Reshaping a nanobody against a bacterial GIY-YIG domain-containing protein

Our target is a bacterial GIY-YIG domain-containing protein: MVAASKKTVAKPAAKTPREPAAKPAVKAPREKRHHHYVYVVELADQVWNEPRFRKANPDYRLGMPFVYVGMTGLDPDLRFDKHKAGIQSNRYVFDYGLRLLPQLYEVYNPMPYEAAREMEVELAIGLREAGYGVWQA

Here is the starting nanobody, numbered sequentially along its chain: EVQLVESGGGVVQPGGSLRLSCAASGFKSKREPMAWYRQAAGIERELIASIVNRDRTNYVDSVKGRFTISRDNSENTMYLQMNSLRAEDTGLYYCARMINLDPDLAYWGQGTLVTVSS

Folding the sequences together gives this model.
């Protein structure tokens, strides 16, 4: 076995996210409600055995984590549970999902829908740039 | 190939103003949080201002009301407007670009020196 040994990135900085970024106190238009979330799921190392996953990650750096980036109108914990239960799930999250990684996304949330759609894309780009293996729905 | 270059530091009298700039190049993502850190002699580098999602700003108490962080529309340049400068603001000012404001996932500039002296 050549373990595609995941070289863990030095453990993520410990986070105590009691105080997310300050939310605006100003009255917002109704259509700009902040009800959407981006999230990141850690994937098991075995996802690297998937050829499509490897093709999506030509710049992967050995030892970096594998992740899935998503967006939801639900609490990310609830969305993750639905993935693991097979409800409207992504197959990589169903098959390989281990846990949420709030340290990679929590300061962005919550957002309006359009901002979350854009952030889902931008966060995936940024994580790949940092050497992560990334799947984005 | 990614690069952050700070500029705008210098010597200024108490009560004066400076504007720092941080030019980013080579980054593919346009929306990663950016921040200014400050390091005084003999002290660990400290976060002083951050900007997330283009418009969510945060400041440490010692600079609130005096310093303003901003980004241009292209998000390739970040600024720190520093007003009402005090001697305690003296230090090396670093630009950082990081996932989720995590310094362990950060790219750093080399810093620009600000000296506030009478």
């Amino acid at each position: 076995m050549v373990a595609a040994s995941k070289k863990t990135v030095a453990k993520p900085a410990a986070k105590t996210p009691r105080e997310p970024a300050a939310k605006p106190a100003v009255k917002a238009p109704r259509e700009k409600r902040h009800h959407h979330y981006v999230y990141v799921v850690e994937l098991a190392d075995q996802v690297w055995n998937e050829p499509r996953f490897r093709k999506a990650n030509p710049d992967y750096r050995l030892g970096m984590p594998f992740v899935y980036v998503g967006m939801t109108g639900l609490d990310p914990d609830l969305r993750f549970d639905k993935h693991k239960a097979g409800i409207q799930s992504n197959r990589y999250v169903f098959d390989y999902g281990l846990r949420l990684l709030p340290q990679l996304y929590e300061v962005y949330n919550p957002m309006p829908y359009e901002a979350a759609r854009e952030m889902e894309v931008e966060l995936a780009i940024g994580l790949r740039e940092a050497g992560y293996g990334v799947w984005q729905a | 190939e990614v690069q952050l270059v700070e500029s705008g530091g210098g010597v200024v009298q108490p009560g004066g103003s400076l504007r720092l700039s941080c030019a980013a190049s080579g980054f593919k993502s346009k929306r990663e949080p950016m921040a200014w850190y400050r390091q005084a002699a003999g002290i660990e580098r400290e976060l002083i201002a951050s900007i997330v999602n283009r418009d969510r700003t945060n400041y440490v108490d010692s600079v609130k009301g005096r310093f303003t962080i901003s980004r241009d529309n292209s998000e390739n340049t970040m600024y720190l407007q520093m007003n009402s400068l005090r001697a305690e603001d003296t230090g090396l000012y670093y630009c950082a670009r990081m996932i989720n404001l995590d310094p362990d996932l950060a790219y750093w500039g080399q810093g620009t020196l600000v000296t506030v002296s009478s």

Every structure and every change in binding is a computational prediction, unconfirmed by measurement.

Our first candidate makes the mutation P33->I in the binder's CDR1, where proline rests against target Y108. Next to the starting design, our baseline, this variant is predicted to bind worse. No reliable bound arrangement emerges, so the contacts cannot tell us why isoleucine does poorly in this setting.

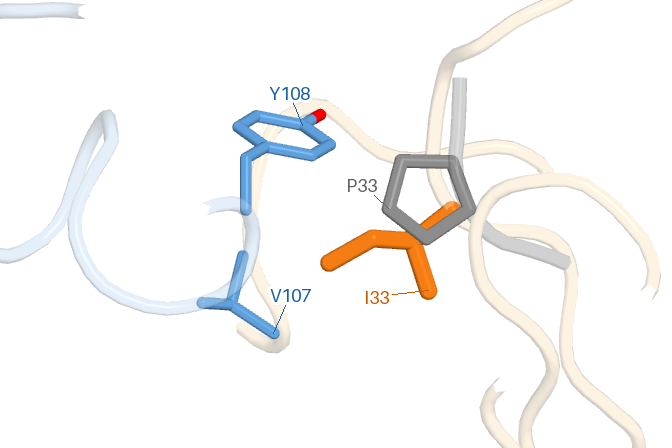
P33->I beside target V107 and Y108, with the old side chain gray, the new one orange and target residues blue. Only one of the repeated predictions is pictured each time, with dashes for its possible hydrogen bonds; the text follows the consensus of the predictions, so the two can differ.

Now take I99->F in CDR3, where isoleucine leans on target L127. With this mutation, the modelled association seems to deteriorate. The binder's placement becomes uncertain, but the ring may be too bulky for this hydrophobic spot.

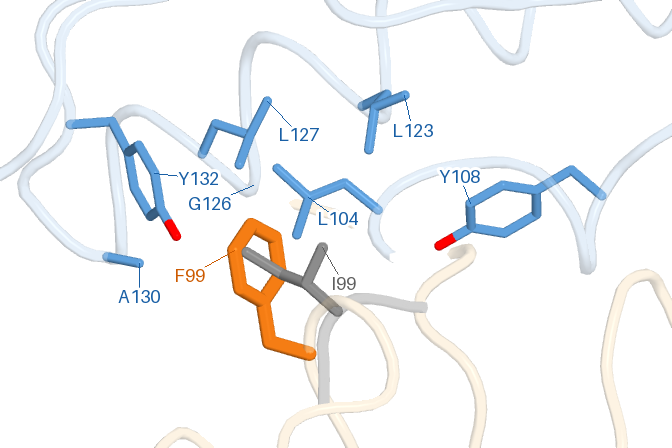
I99->F among target L104, Y108, L123, G126 and L127.

In CDR1, F27->H replaces a ring that only grazes target E129. Once it is made, the binder is expected to grip more loosely than the baseline does. We get no dependable structure, and so slight an original contact hardly explains the loss.

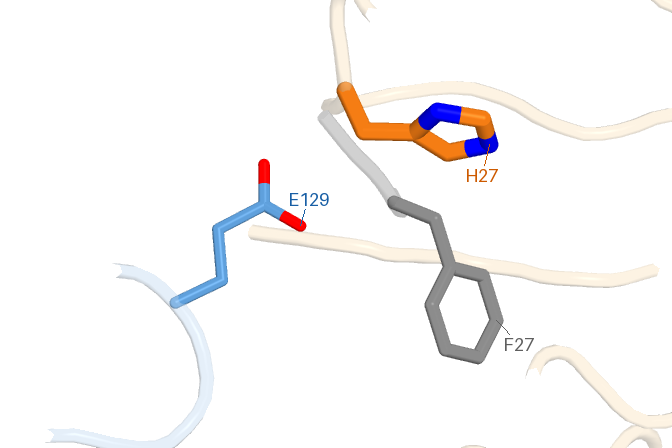
F27->H near target E129.

Consider P33->G/R56->Y. The proline lies against target Y108, while the CDR2 arginine hydrogen-bonds to the target backbone at Y108 and P110. Carrying both mutations, the computed complex appears less stable than the baseline. Its geometry is unresolved; glycine could loosen the loop, or tyrosine could forfeit those bonds.

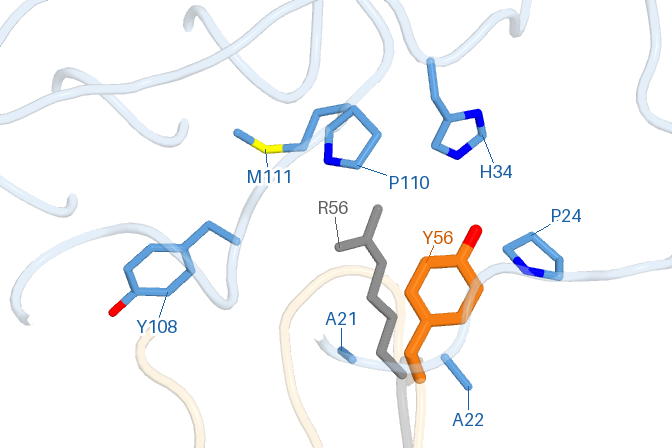
R56->Y with target Y108, P110 and M111.

Next comes N100->S in CDR3. The asparagine presses against the target and hydrogen-bonds to its backbone at Q103, Y105, E106 and V107. If the binder undergoes this mutation, its complex is predicted to form far more readily, and this becomes our baseline. The binder shifts: serine nestles against target L104 and bonds to its backbone, while binder I99 reaches target G126. The smaller side chain probably allows better seating, so a long list of hydrogen bonds need not mean a good fit.

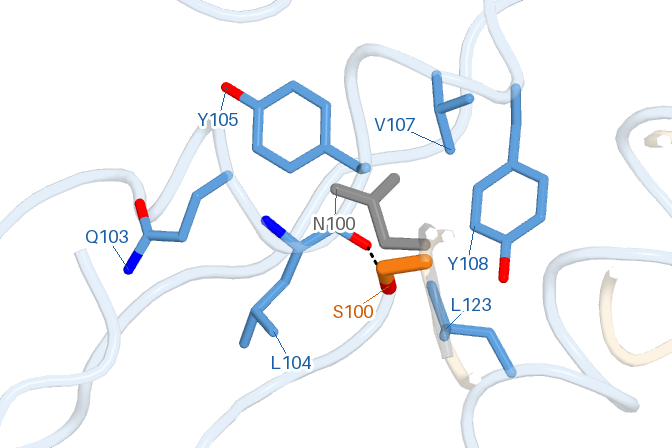
N100->S with target Q103, L104, Y105, V107 and Y108.

We turn to S29->R in CDR1. Serine touches target I125 and hydrogen-bonds to both the side chain and backbone of target E122. Against the baseline, predicted binding is far worse. No convincing placement is found. Despite the acidic neighbors, arginine may simply be too long for a site so close to the helix.

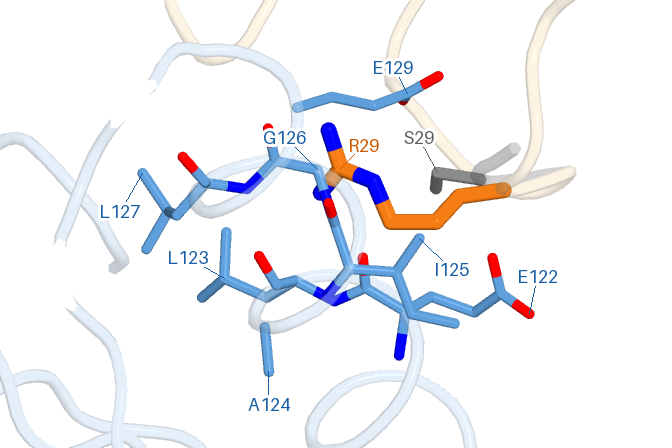
S29->R with target E122, I125, G126 and E129.

Y59->Q changes a CDR2 residue that has no lasting contact with the target. With it, the computed association seems to hold, and we keep the existing baseline. The binder moves, but glutamine finds no steady partner either, which probably explains the indifference.

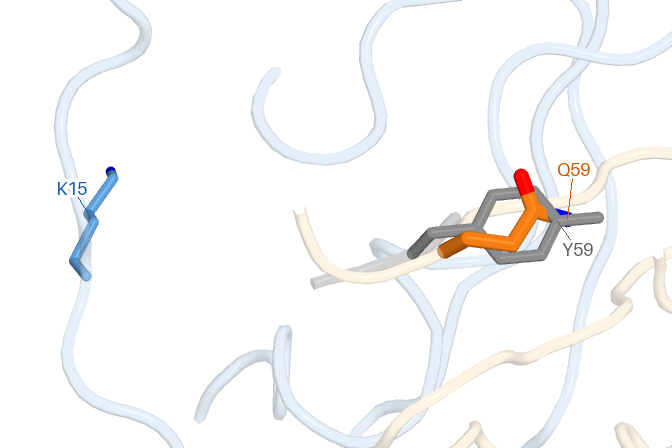
Y59->Q with target K15.

The candidate S29->N/N53->D alters that serine at target E122 and I125, plus a CDR2 asparagine that bonds to the backbone of target Y108 and touches target M111. Once both are made, the expected grip is far looser than the baseline's. In the shifted complex, binder N29 keeps the bond to the E122 backbone but loses the side-chain bond and I125. Binder D53 disengages, and binder V52 leaves target V107. Crowding at 29, the new charge at 53, or both could be responsible.

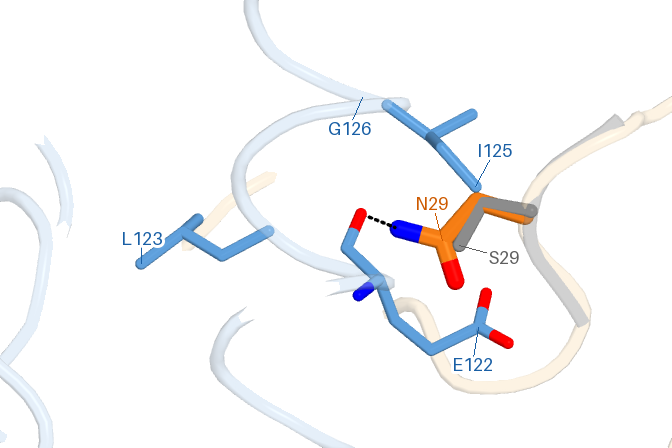
S29->N with target E122, L123, I125 and G126.

R31->L/E32->L removes charges from CDR1. The arginine forms a salt bridge with target E118 and lies against target E122, while the glutamate sits near the similarly charged target E129. Carrying the leucines, the modelled complex appears more stable than the baseline, and both go forward. Binder L31 rests on E118 and E122, and binder L32 meets target G126. As the binder resettles, its S29 trades a hydrogen bond from target E122 to E129, and its S100 bonds to the backbone of target Q103 instead of L104 and Y108. Replacing repulsion with nonpolar contact plausibly outweighs the lost salt bridge, though we cannot credit either mutation alone.

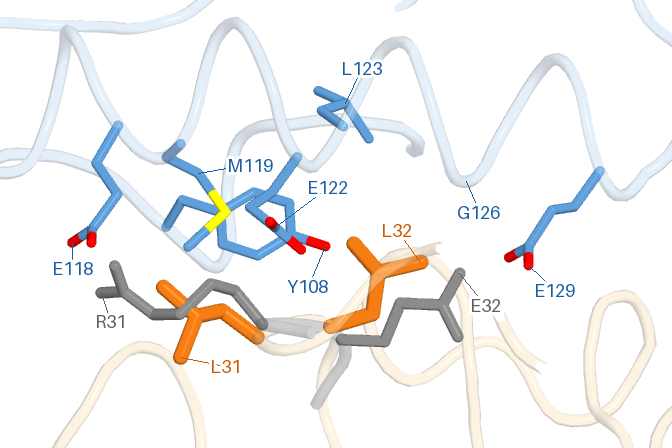
R31->L/E32->L with target E118, E122, G126 and E129.

Now consider F27->P/L105->Y. The phenylalanine skims target E129, and the CDR3 leucine brushes target L104 and Y132. If the binder undergoes both, its complex is predicted to form less readily. The new residues remain peripheral. Binder L31 gains target M119, but binder S29 loses its side-chain bond to E129, perhaps because proline constrains CDR1.

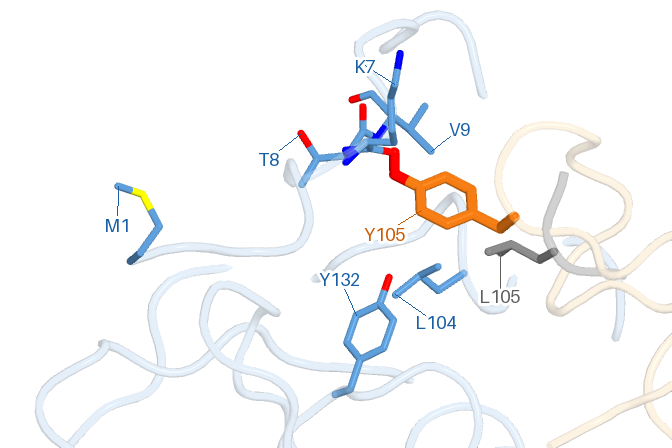
L105->Y with target V9, L104 and Y132.

P33->I/N53->G revisits the proline lying on target Y108 and the asparagine bonded to that residue's backbone. Next to the baseline, this variant is predicted to bind better, so we carry both mutations forward. Isoleucine spans target V107 and Y108, glycine hardly reaches the target, and binder S100 loses its bond to target Q103. Broader hydrophobic coverage may be the gain. Remember that P33->I alone hurt the starting design: its value apparently depends on the glycine, the intervening mutations, or both.

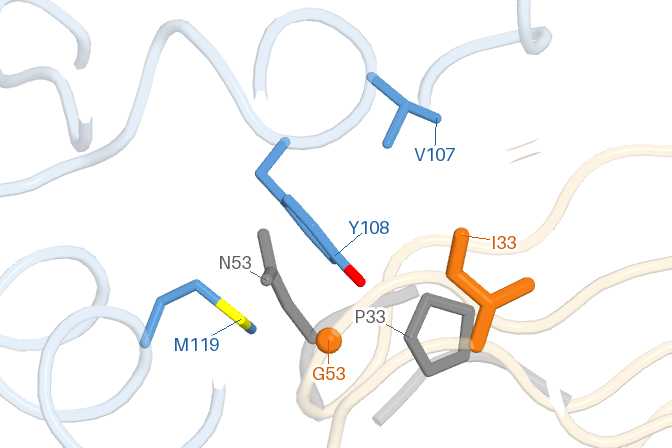
P33->I/N53->G with target V107, Y108 and M119.

In CDR3, M98->T/Y107->M replaces a methionine that grazes target Y108 and a tyrosine that skims target E129 and A130. With this pair, the predicted association seems to deteriorate sharply. Threonine stays marginal, and the new methionine has no stable contact. Binder L32 slips from target E122 to G126, while binder I99 and S100 lose their packing against target G126 and L104, respectively. The original residues may therefore support the loop's shape.

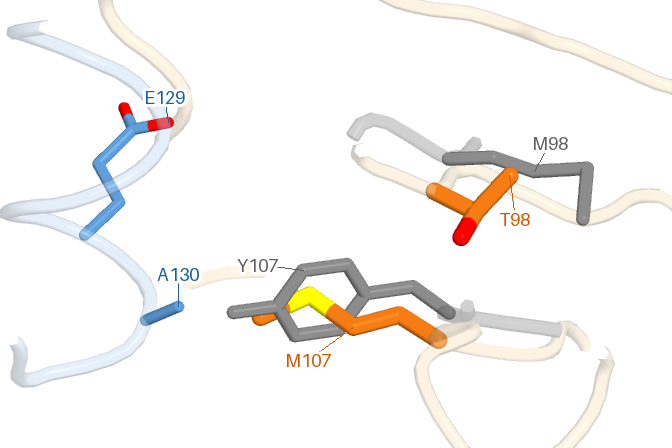
M98->T/Y107->M with target E129 and A130.

R54->Y changes a CDR2 arginine that forms a salt bridge with target E118. Once it is made, the binder is expected to hold the target more loosely than the baseline does. Tyrosine touches and hydrogen-bonds to E118, and binder L32 gains target Y108, but these neutral contacts apparently cannot replace the charge pairing.

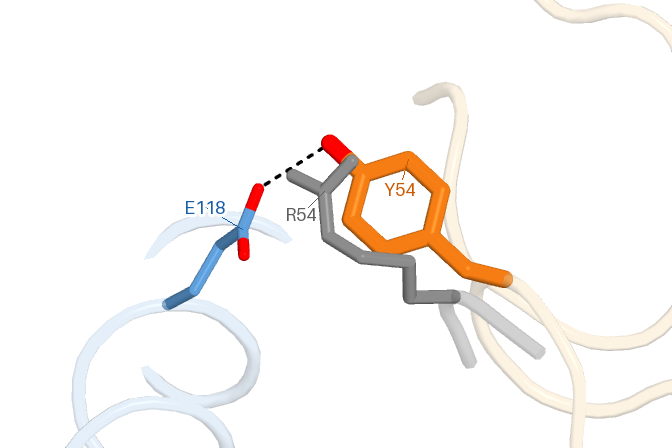
R54->Y beside target E118.

I33->P/P103->L replaces the isoleucine covering target V107 and Y108, along with a CDR3 proline that has no regular partner. Carrying both, the computed complex appears less stable than the baseline. The binder shifts, and the restored proline keeps only Y108. Binder L103 reaches target V9, and other contacts appear, including binder L105 with target Y132. Losing V107 may outweigh these gains, although removing the CDR3 proline could also matter.

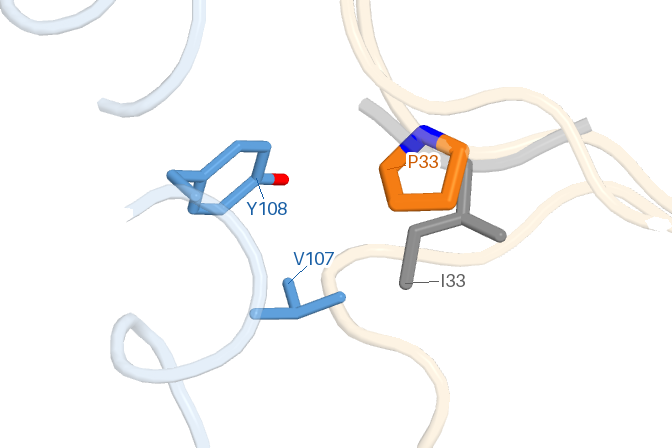
I33->P beside target V107 and Y108.

In CDR1, G26->I/L31->F changes a glycine that brushes target E129 and the leucine on target E118 and E122. If the binder undergoes both, its complex is predicted to form about as readily, and the baseline stays. Isoleucine makes no lasting contact, while phenylalanine keeps the leucine's partners. Binder R97 gains a salt bridge to E129 and binder R56 loses its bond to the backbone of target Y108, changes that may offset each other.

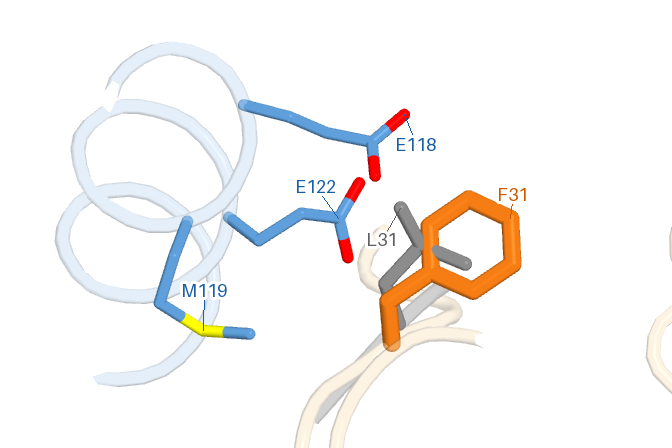
L31->F with target E118, M119 and E122.

L31->I/D55->L changes the same leucine on target E118 and E122, and a CDR2 aspartate with no steady partner. Next to the baseline, this variant is predicted to bind about equally well, so it is not kept. Isoleucine preserves those contacts and adds target M119, while binder L55 remains unengaged. Position 31 seems to accept several hydrophobic shapes.

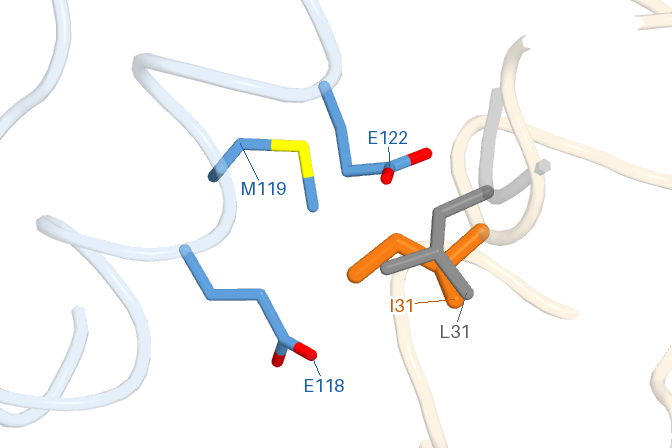
L31->I with target E118, M119 and E122.

The best design overall carries R31->L/E32->L/P33->I/N53->G/N100->S. Its interface is confidently modelled, and it is predicted to bind far better than the start: EVQLVESGGGVVQPGGSLRLSCAASGFKSKLLIMAWYRQAAGIERELIASIVGRDRTNYVDSVKGRFTISRDNSENTMYLQMNSLRAEDTGLYYCARMISLDPDLAYWGQGTLVTVSS

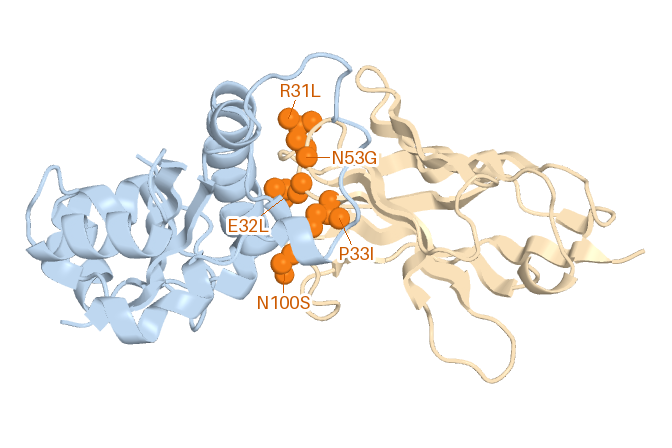
The whole final complex, with the target pale blue, the binder pale orange and side chains that differ from the start as orange spheres.

So what does this target want? The predictions favor a CDR1 lying close along the target helix from E118 to E129, held by hydrogen bonds from the backbone of binder residues 28 to 31. They favor a small serine at 29 and nonpolar side chains at 31 and 32. Target V107 and Y108 are best covered by binder I33, V52 and L101, with I33 accompanied by G53 and with binder R56 bonding to the target backbone. Binder position 54 prefers a positive charge facing target E118, position 99 an aliphatic side chain against target G126 and L127, and position 100 a small residue beside target L104.

The predictions argue against extra bulk at binder positions 29, 99 and 100, and probably against an acid at 32 near target E129. Binder positions 26, 55 and 59 look tolerant, but light contact is no guarantee of that: candidates replacing binder F27, or M98 and Y107 together, all lose predicted binding.